User: An arginine on a loop of my target is met by both CDR1 and CDR3 of a nanobody. The target is a KTSC domain-containing protein from an unclassified Mesorhizobium.

Target sequence: MPSTSIEKTKYDPTSRILSVWFVASGKRYDFEEVPPETYAALRSAFVKGRYFNDHIRNHFRYRQVPD

Starting nanobody: QVQLVESGGGVVQPGRSLRLSCAASGSTDYIASMGWYRQAPGKQRELVASIDVLDLSTNYADSVKGRFTISRDNSKNTMYLQMNSLKPEDTAVYYCYAKAFPSSRRSRGALYIYWGQGTQVTVSS

Backbone model:
Amino acid sequence: MPSTSIEKTKYDPTSRILSVWFVASGKRYDFEEVPPETYAALRSAFVKGRYFNDHIRNHFRYRQVPD
Amino acid sequence: QVQLVESGGGVVQPGRSLRLSCAASGSTDYIASMGWYRQAPGKQRELVASIDVLDLSTNYADSVKGRFTISRDNSKNTMYLQMNSLKPEDTAVYYCYAKAFPSSRRSRGALYIYWGQGTQVTVSS
């Protein structure tokens, strides 16, 4: 599975929104209803792009955030 | 919730090029991927190319690799298919599609597929 390059992340535990900035597209996407433990696992992952592809990309609804 | 309009089809000679466009409107913030299918007379619809919105990764049918290039302009919500070195076997109706999340929370997590109406590409001498 191809690895996805992530520039940075931000997580709001109150709203459970995980914001991810992707290197390739240069865009931010907000992932909804992400459990805090999923964010913690992403942060501690050895290869973050692989963890994202396996556990986040196809598991939560996401939208592009308008500028 | 997503509307797709294709353009750019036509009749061309073998070896020539065409560029297809697919303009997306509506709930475009929820698009997860876009792509092209084609259907020749008497054949089943087949995937030609797709592009992911997050990392812009692409996938191509073996029959078009090296000749076709898919790209996307996020600022215009428009996807393109550059078709070079066209062959008679590329003759088909080309359909743009998008996989997108519905904006309604009732359907959370599910991707729906939306189709354009198609544009004819004919490669003949």
């Amino acid at each position: 599975m191809p690895s996805t390059s992530i520039e940075k992340t931000k997580y709001d535990p109150t709203s459970r929104i995980l914001s991810v900035w992707f290197v390739a597209s240069g865009k931010r996407y907000d992932f909804e209803e992400v459990p805090p433990e999923t964010y913690a696992a992403l942060r501690s992952a050895f290869v973050k792009g692989r963890y994202f592809n396996d556990h986040i990309r196809n598991h939560f609804r996401y939208r592009q955030v308008p500028d | 919730q997503v509307q797709l309009v294709e353009s750019g089809g036509g009749v061309v000679q073998p070896g020539r090029s065409l560029r297809l466009s697919c303009a997306a409107s509506g709930s475009t913030d929820y698009i997860a991927s876009m792509g092209w299918y084609r259907q020749a007379p008497g054949k089943q619809r087949e995937l030609v190319a797709s592009i992911d919105v997050l990392d812009l990764s692409t996938n191509y049918a073996d029959s078009v690799k090296g000749r076709f290039t898919i790209s996307r302009d996020n600022s215009k919500n428009t996807m393109y298919l550059q078709m070079n070195s066209l062959k008679p076997e590329d003759t088909a109706v080309y359909y743009c599609y998008a996989k997108a999340f519905p904006s309604s929370r009732r359907s959370r997590g599910a991707l729906y597929i939306y189709w354009g109406q198609g544009t004819q590409v004919t490669v003949s001498s």

Reply: That is the target's R61, numbering each chain sequentially rather than by an antibody scheme. Every structure and outcome here is computed, not measured.

User: Does Y30F in CDR1 hold the target more firmly than the starting design?

Reply: No, far less firmly, by prediction. The binder's Y30 lies against target R61 and R63, while the mutant has no reliable pose. Only a hydroxyl is removed, and the contacts don't explain so large an effect.

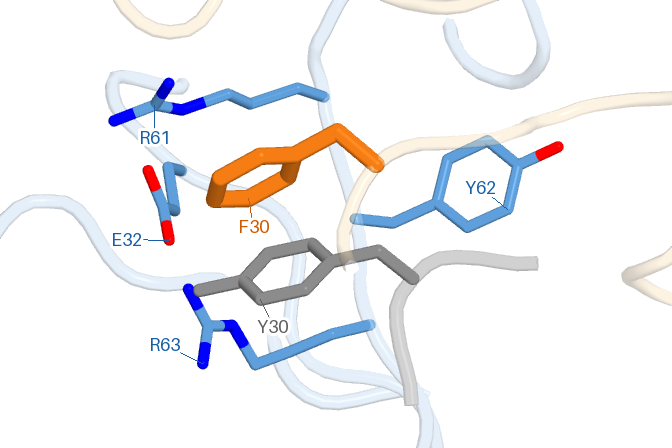
Y30F near target R61, Y62 and R63, with the old side chain gray, the new one orange and target residues blue. Each close-up shows one of several predicted models, with close polar atoms joined by dashes; the text goes by what most predictions agree on, which may be fewer bonds.

User: Would L54Y in CDR2 be preferred?

Reply: No, the starting design is predicted to bind far better. L54 nestles among target F22, Y29, F52, R57 and Y62, its backbone hydrogen bonding to S25. The mutant finds no convincing placement, so tyrosine may be too bulky or polar for this largely aromatic pocket.

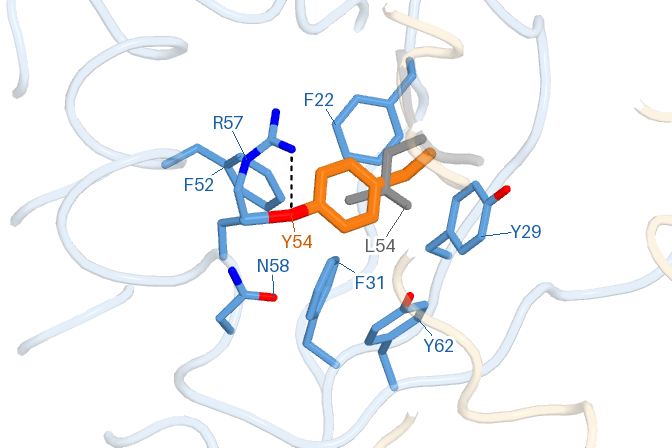
L54Y among target F22, Y29, F52 and Y62.

User: Does D29Q in CDR1 make the binder stickier?

Reply: Yes, it is modelled as stickier and becomes the working design. Glutamine trades aspartate's salt bridge with target R63 for packing against that arginine, and keeps the backbone hydrogen bond with Q64. A longer, neutral side chain apparently suits this strand better.

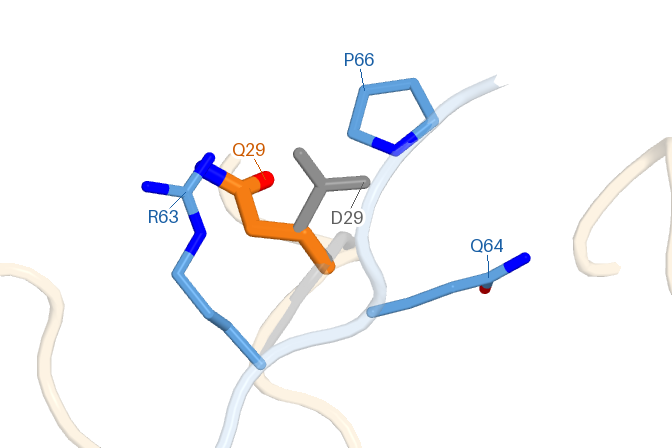
D29Q beside target R63 and Q64.

User: Is Q29D with V53I in CDR2 a gain-of-binding mutant?

Reply: No, it loses predicted binding heavily, with no dependable pose. In the working design, Q29 meets target R63 and Q64, while V53 rests on target Y29 and hydrogen bonds to it through the backbone. The starting design docks with D29, so suspicion falls on isoleucine.

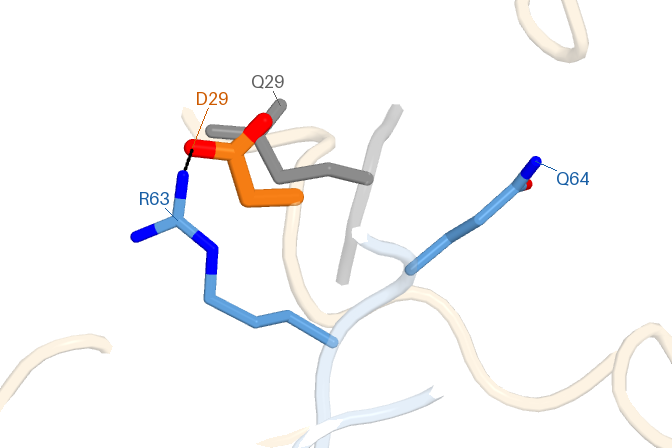
Q29D beside target R63 and Q64.

User: Should I expect D55E in CDR2 with S104R in CDR3 to boost binding?

Reply: No, expect a steep decline. Glutamate still touches target T4 and reaches the S5 backbone, but loses aspartate's hydrogen bond to T4 and salt bridge with R57. R104 keeps serine's backbone bond to target R61 while placing like charges close together. Either replacement could be responsible.

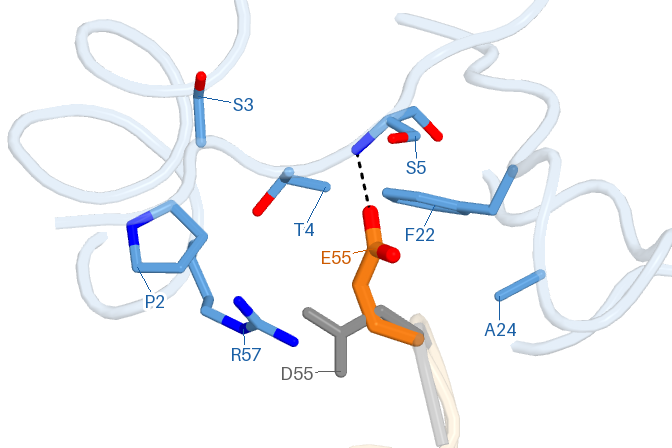
D55E near target T4, S5 and R57.

User: Explain what L54Y does now that the binder carries Q29.

Reply: It again severely impairs predicted binding. Leucine's packing in the aromatic pocket gives way to an uncertain pose, and Q29 offers no rescue.

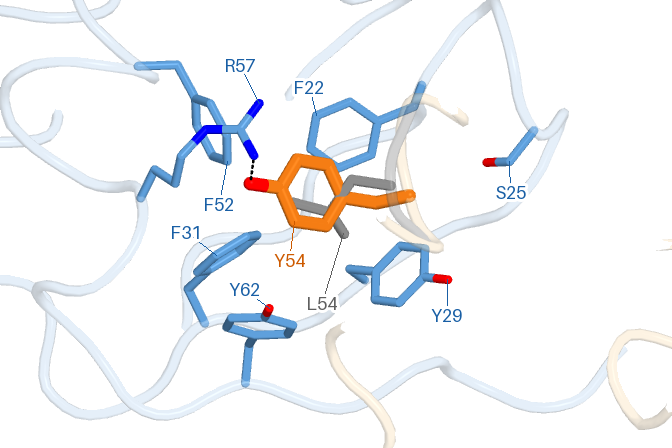
L54Y among target F22, Y29, F52 and R57.

User: Does Q29Y leave the target more firmly bound?

Reply: No, the prediction is less firmly. Tyrosine keeps the backbone bond with target Q64, but lies against Q64 and P66 instead of R63. Glutamine's packing along that arginine seems the more useful contact.

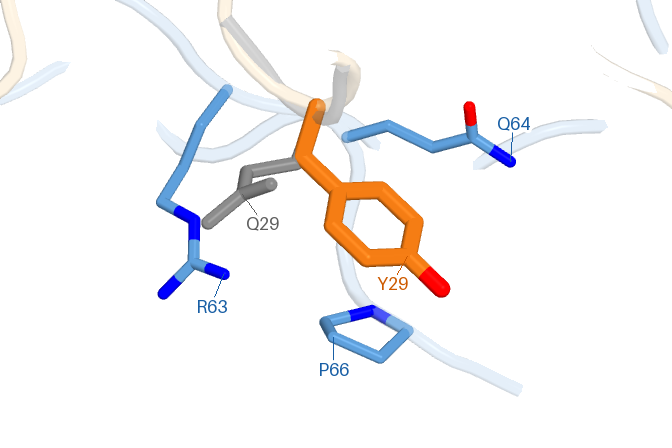
Q29Y near target R63, Q64 and P66.

User: Would L54R be preferred over the working design?

Reply: No, the working design is computed to bind far better, and the mutant cannot be placed with confidence. Arginine would put a long, charged side chain where leucine sits among rings and beside target R57, probably a costly burial.

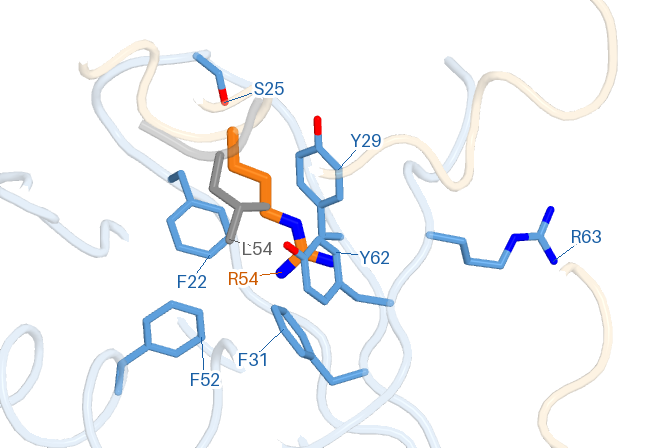
L54R laid onto the earlier design's pose, near target F22, Y29, F52 and Y62.

User: Does L54D make it stickier?

Reply: No, far less sticky in the model, again without a settled pose. Aspartate might in principle pair with target R57, but it gives up leucine's nonpolar surface. The pocket appears to disfavor either charge.

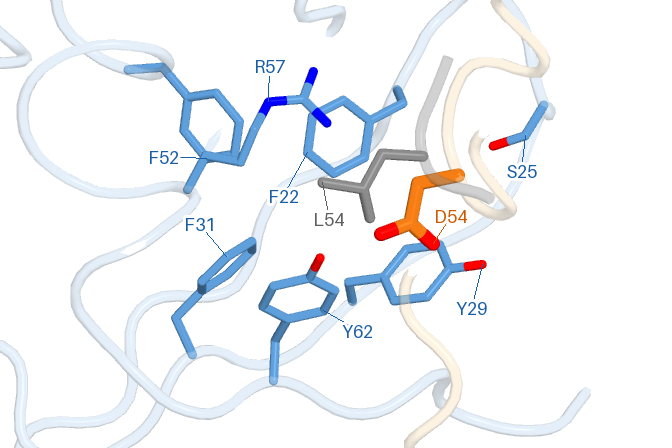
L54D laid onto the earlier design's pose, near target F22, F52 and R57.

User: Should F101W in CDR3 count as a gain of binding?

Reply: Yes, it gains predicted binding and joins Q29 in the working design. Phenylalanine lies against target R61 and Y62. Tryptophan keeps both and extends to F60, so its broader ring plausibly covers more of that loop.

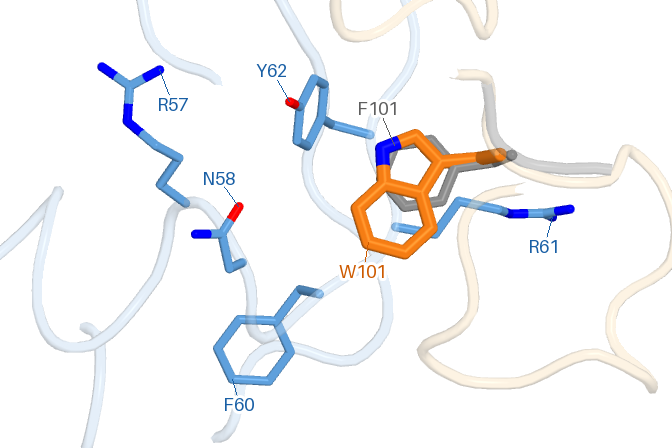
F101W against target F60, R61 and Y62.

User: Should I expect a boost from D52T in CDR2?

Reply: No, expect a decline. The binder's D52 forms a salt bridge with target R57, which neutral threonine only grazes. L54 picks up contact with target F31, but that apparently cannot make up for the lost charge pair.

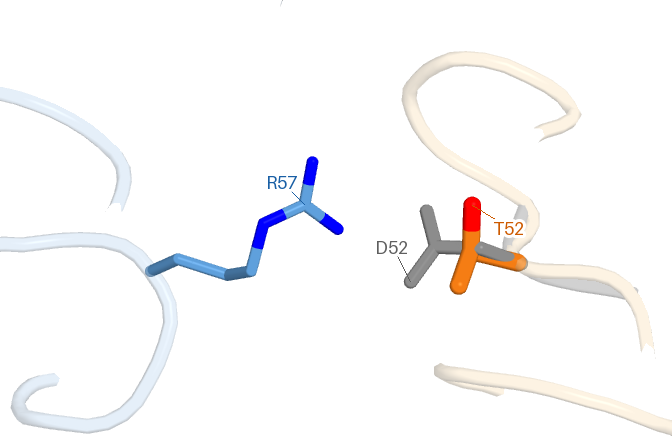
D52T beside target R57.

User: Explain what V53A does together with L111K in CDR3.

Reply: The pair enhances predicted binding, and both enter the working design. Alanine gives up valine's packing on target Y29 but keeps the backbone bond to it. Lysine hydrogen bonds to target N58, where leucine has no lasting contact. That new bond may help, though neither replacement is tested alone.

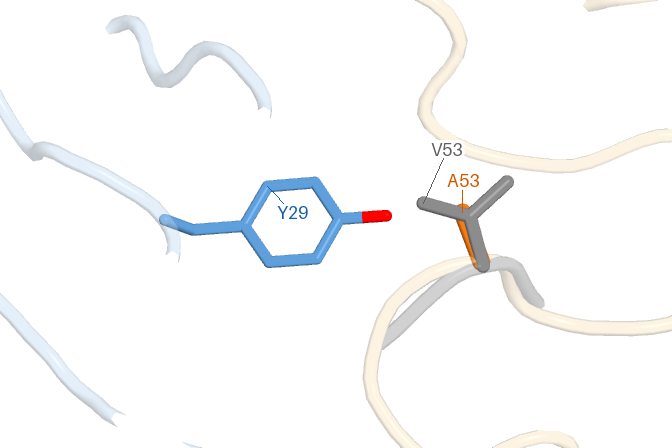
V53A beside target Y29.

User: Does A53W with P102W in CDR3 grip the target more firmly?

Reply: No, much less firmly, as modelled. Both positions keep their backbone bonds, to target Y29 and R61 respectively, but neither ring adds packing. The binder's N74 gains a backbone bond to target K27, while L54 loses touch with R57. Added bulk or the loss of proline's rigidity may shift the loops.

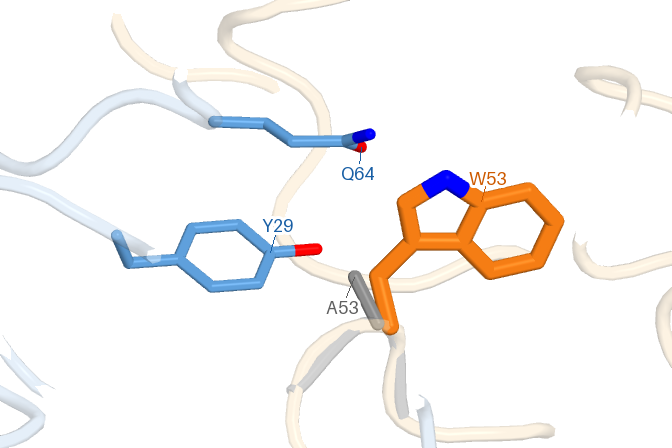
A53W near target Y29 and Q64.

User: Would going back with W101F be preferred?

Reply: No, neither is predicted to bind better, so W101 stays. Phenylalanine keeps target R61 and Y62 but loses F60, and the binder's S104 drops its backbone bond to R61. Tryptophan's earlier advantage isn't evident alongside A53 and K111, and the contacts don't say why.

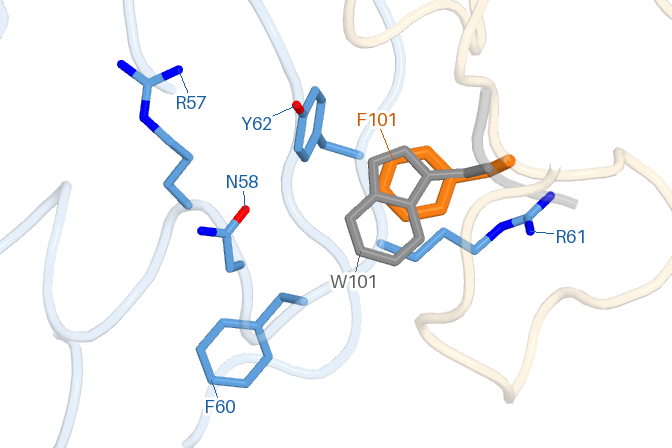
W101F near target F60, R61 and Y62.

User: Does S103D with S104F make the binder stickier?

Reply: No, it is computed to be less sticky. Both CDR3 serines hydrogen bond to target R61 through their backbones. F104 keeps its bond, but D103 hardly reaches the arginine despite its opposite charge. The loop's shape may matter more than charge here, though either replacement could disturb it.

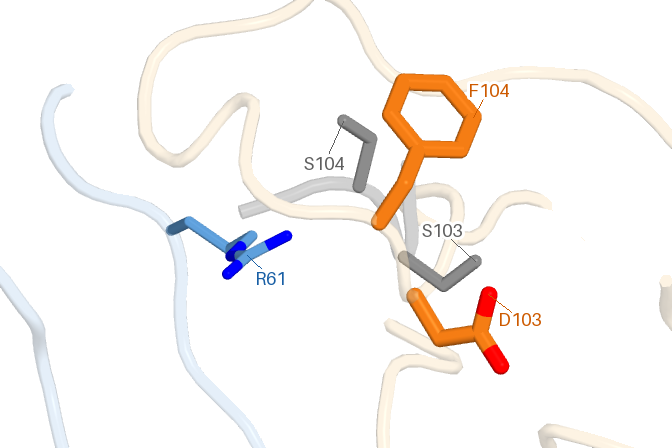
S103D and S104F beside target R61.

User: Is L54F with D55L a gain-of-binding mutant?

Reply: No, it suffers a large predicted loss and has no trustworthy pose. It changes both the leucine in the pocket and the aspartate that links target T4 and R57. A rigid ring may fit poorly, and leucine cannot form a salt bridge, but their effects can't be separated.

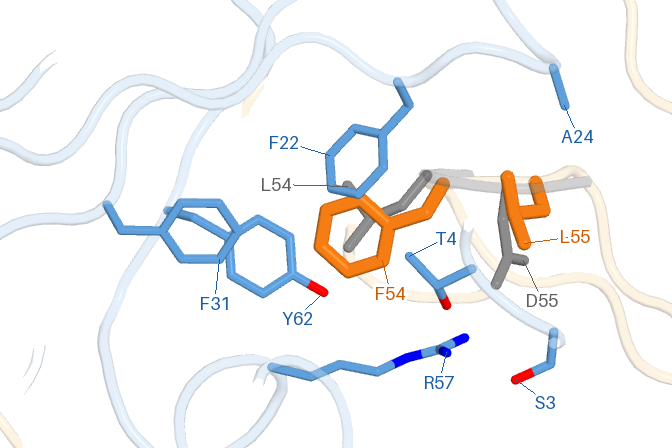
L54F and D55L near target T4, F22, R57 and Y62.

User: Which design comes out best overall?

Reply: The one carrying D29Q, V53A, F101W and L111K. It is predicted to bind far better than the start, with a confidently modelled interface.

Its sequence: QVQLVESGGGVVQPGRSLRLSCAASGSTQYIASMGWYRQAPGKQRELVASIDALDLSTNYADSVKGRFTISRDNSKNTMYLQMNSLKPEDTAVYYCYAKAWPSSRRSRGAKYIYWGQGTQVTVSS

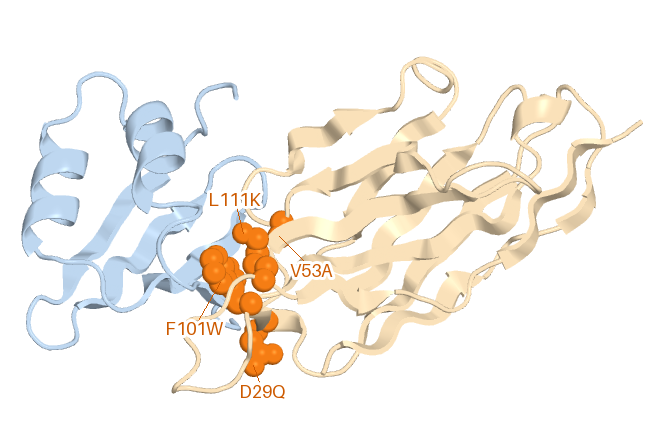
The final complex, target pale blue and binder pale orange, with side chains that differ from the start as orange spheres.

User: What does this target want from a binder?

Reply: In CDR2, the predictions favor leucine at 54 for the target's aromatic pocket, flanked by aspartates at 52 and 55 that pair with target R57. In CDR1, they favor glutamine at 29 along target R63 and tyrosine at 30 against R61 and R63.

In CDR3, they favor an aromatic at 101, with tryptophan matching or beating phenylalanine, followed by proline and two serines whose backbones hold target R61. Alanine at 53 and lysine at 111, which reaches target N58, are favored as a pair.

They argue against charges or rings at binder position 54, removing the charge at 52 or the hydroxyl at 30, and tyrosine at 29. Less certainly, since these come from paired replacements, they also discourage enlarging 53, changing D55 or putting larger side chains at 102 to 104.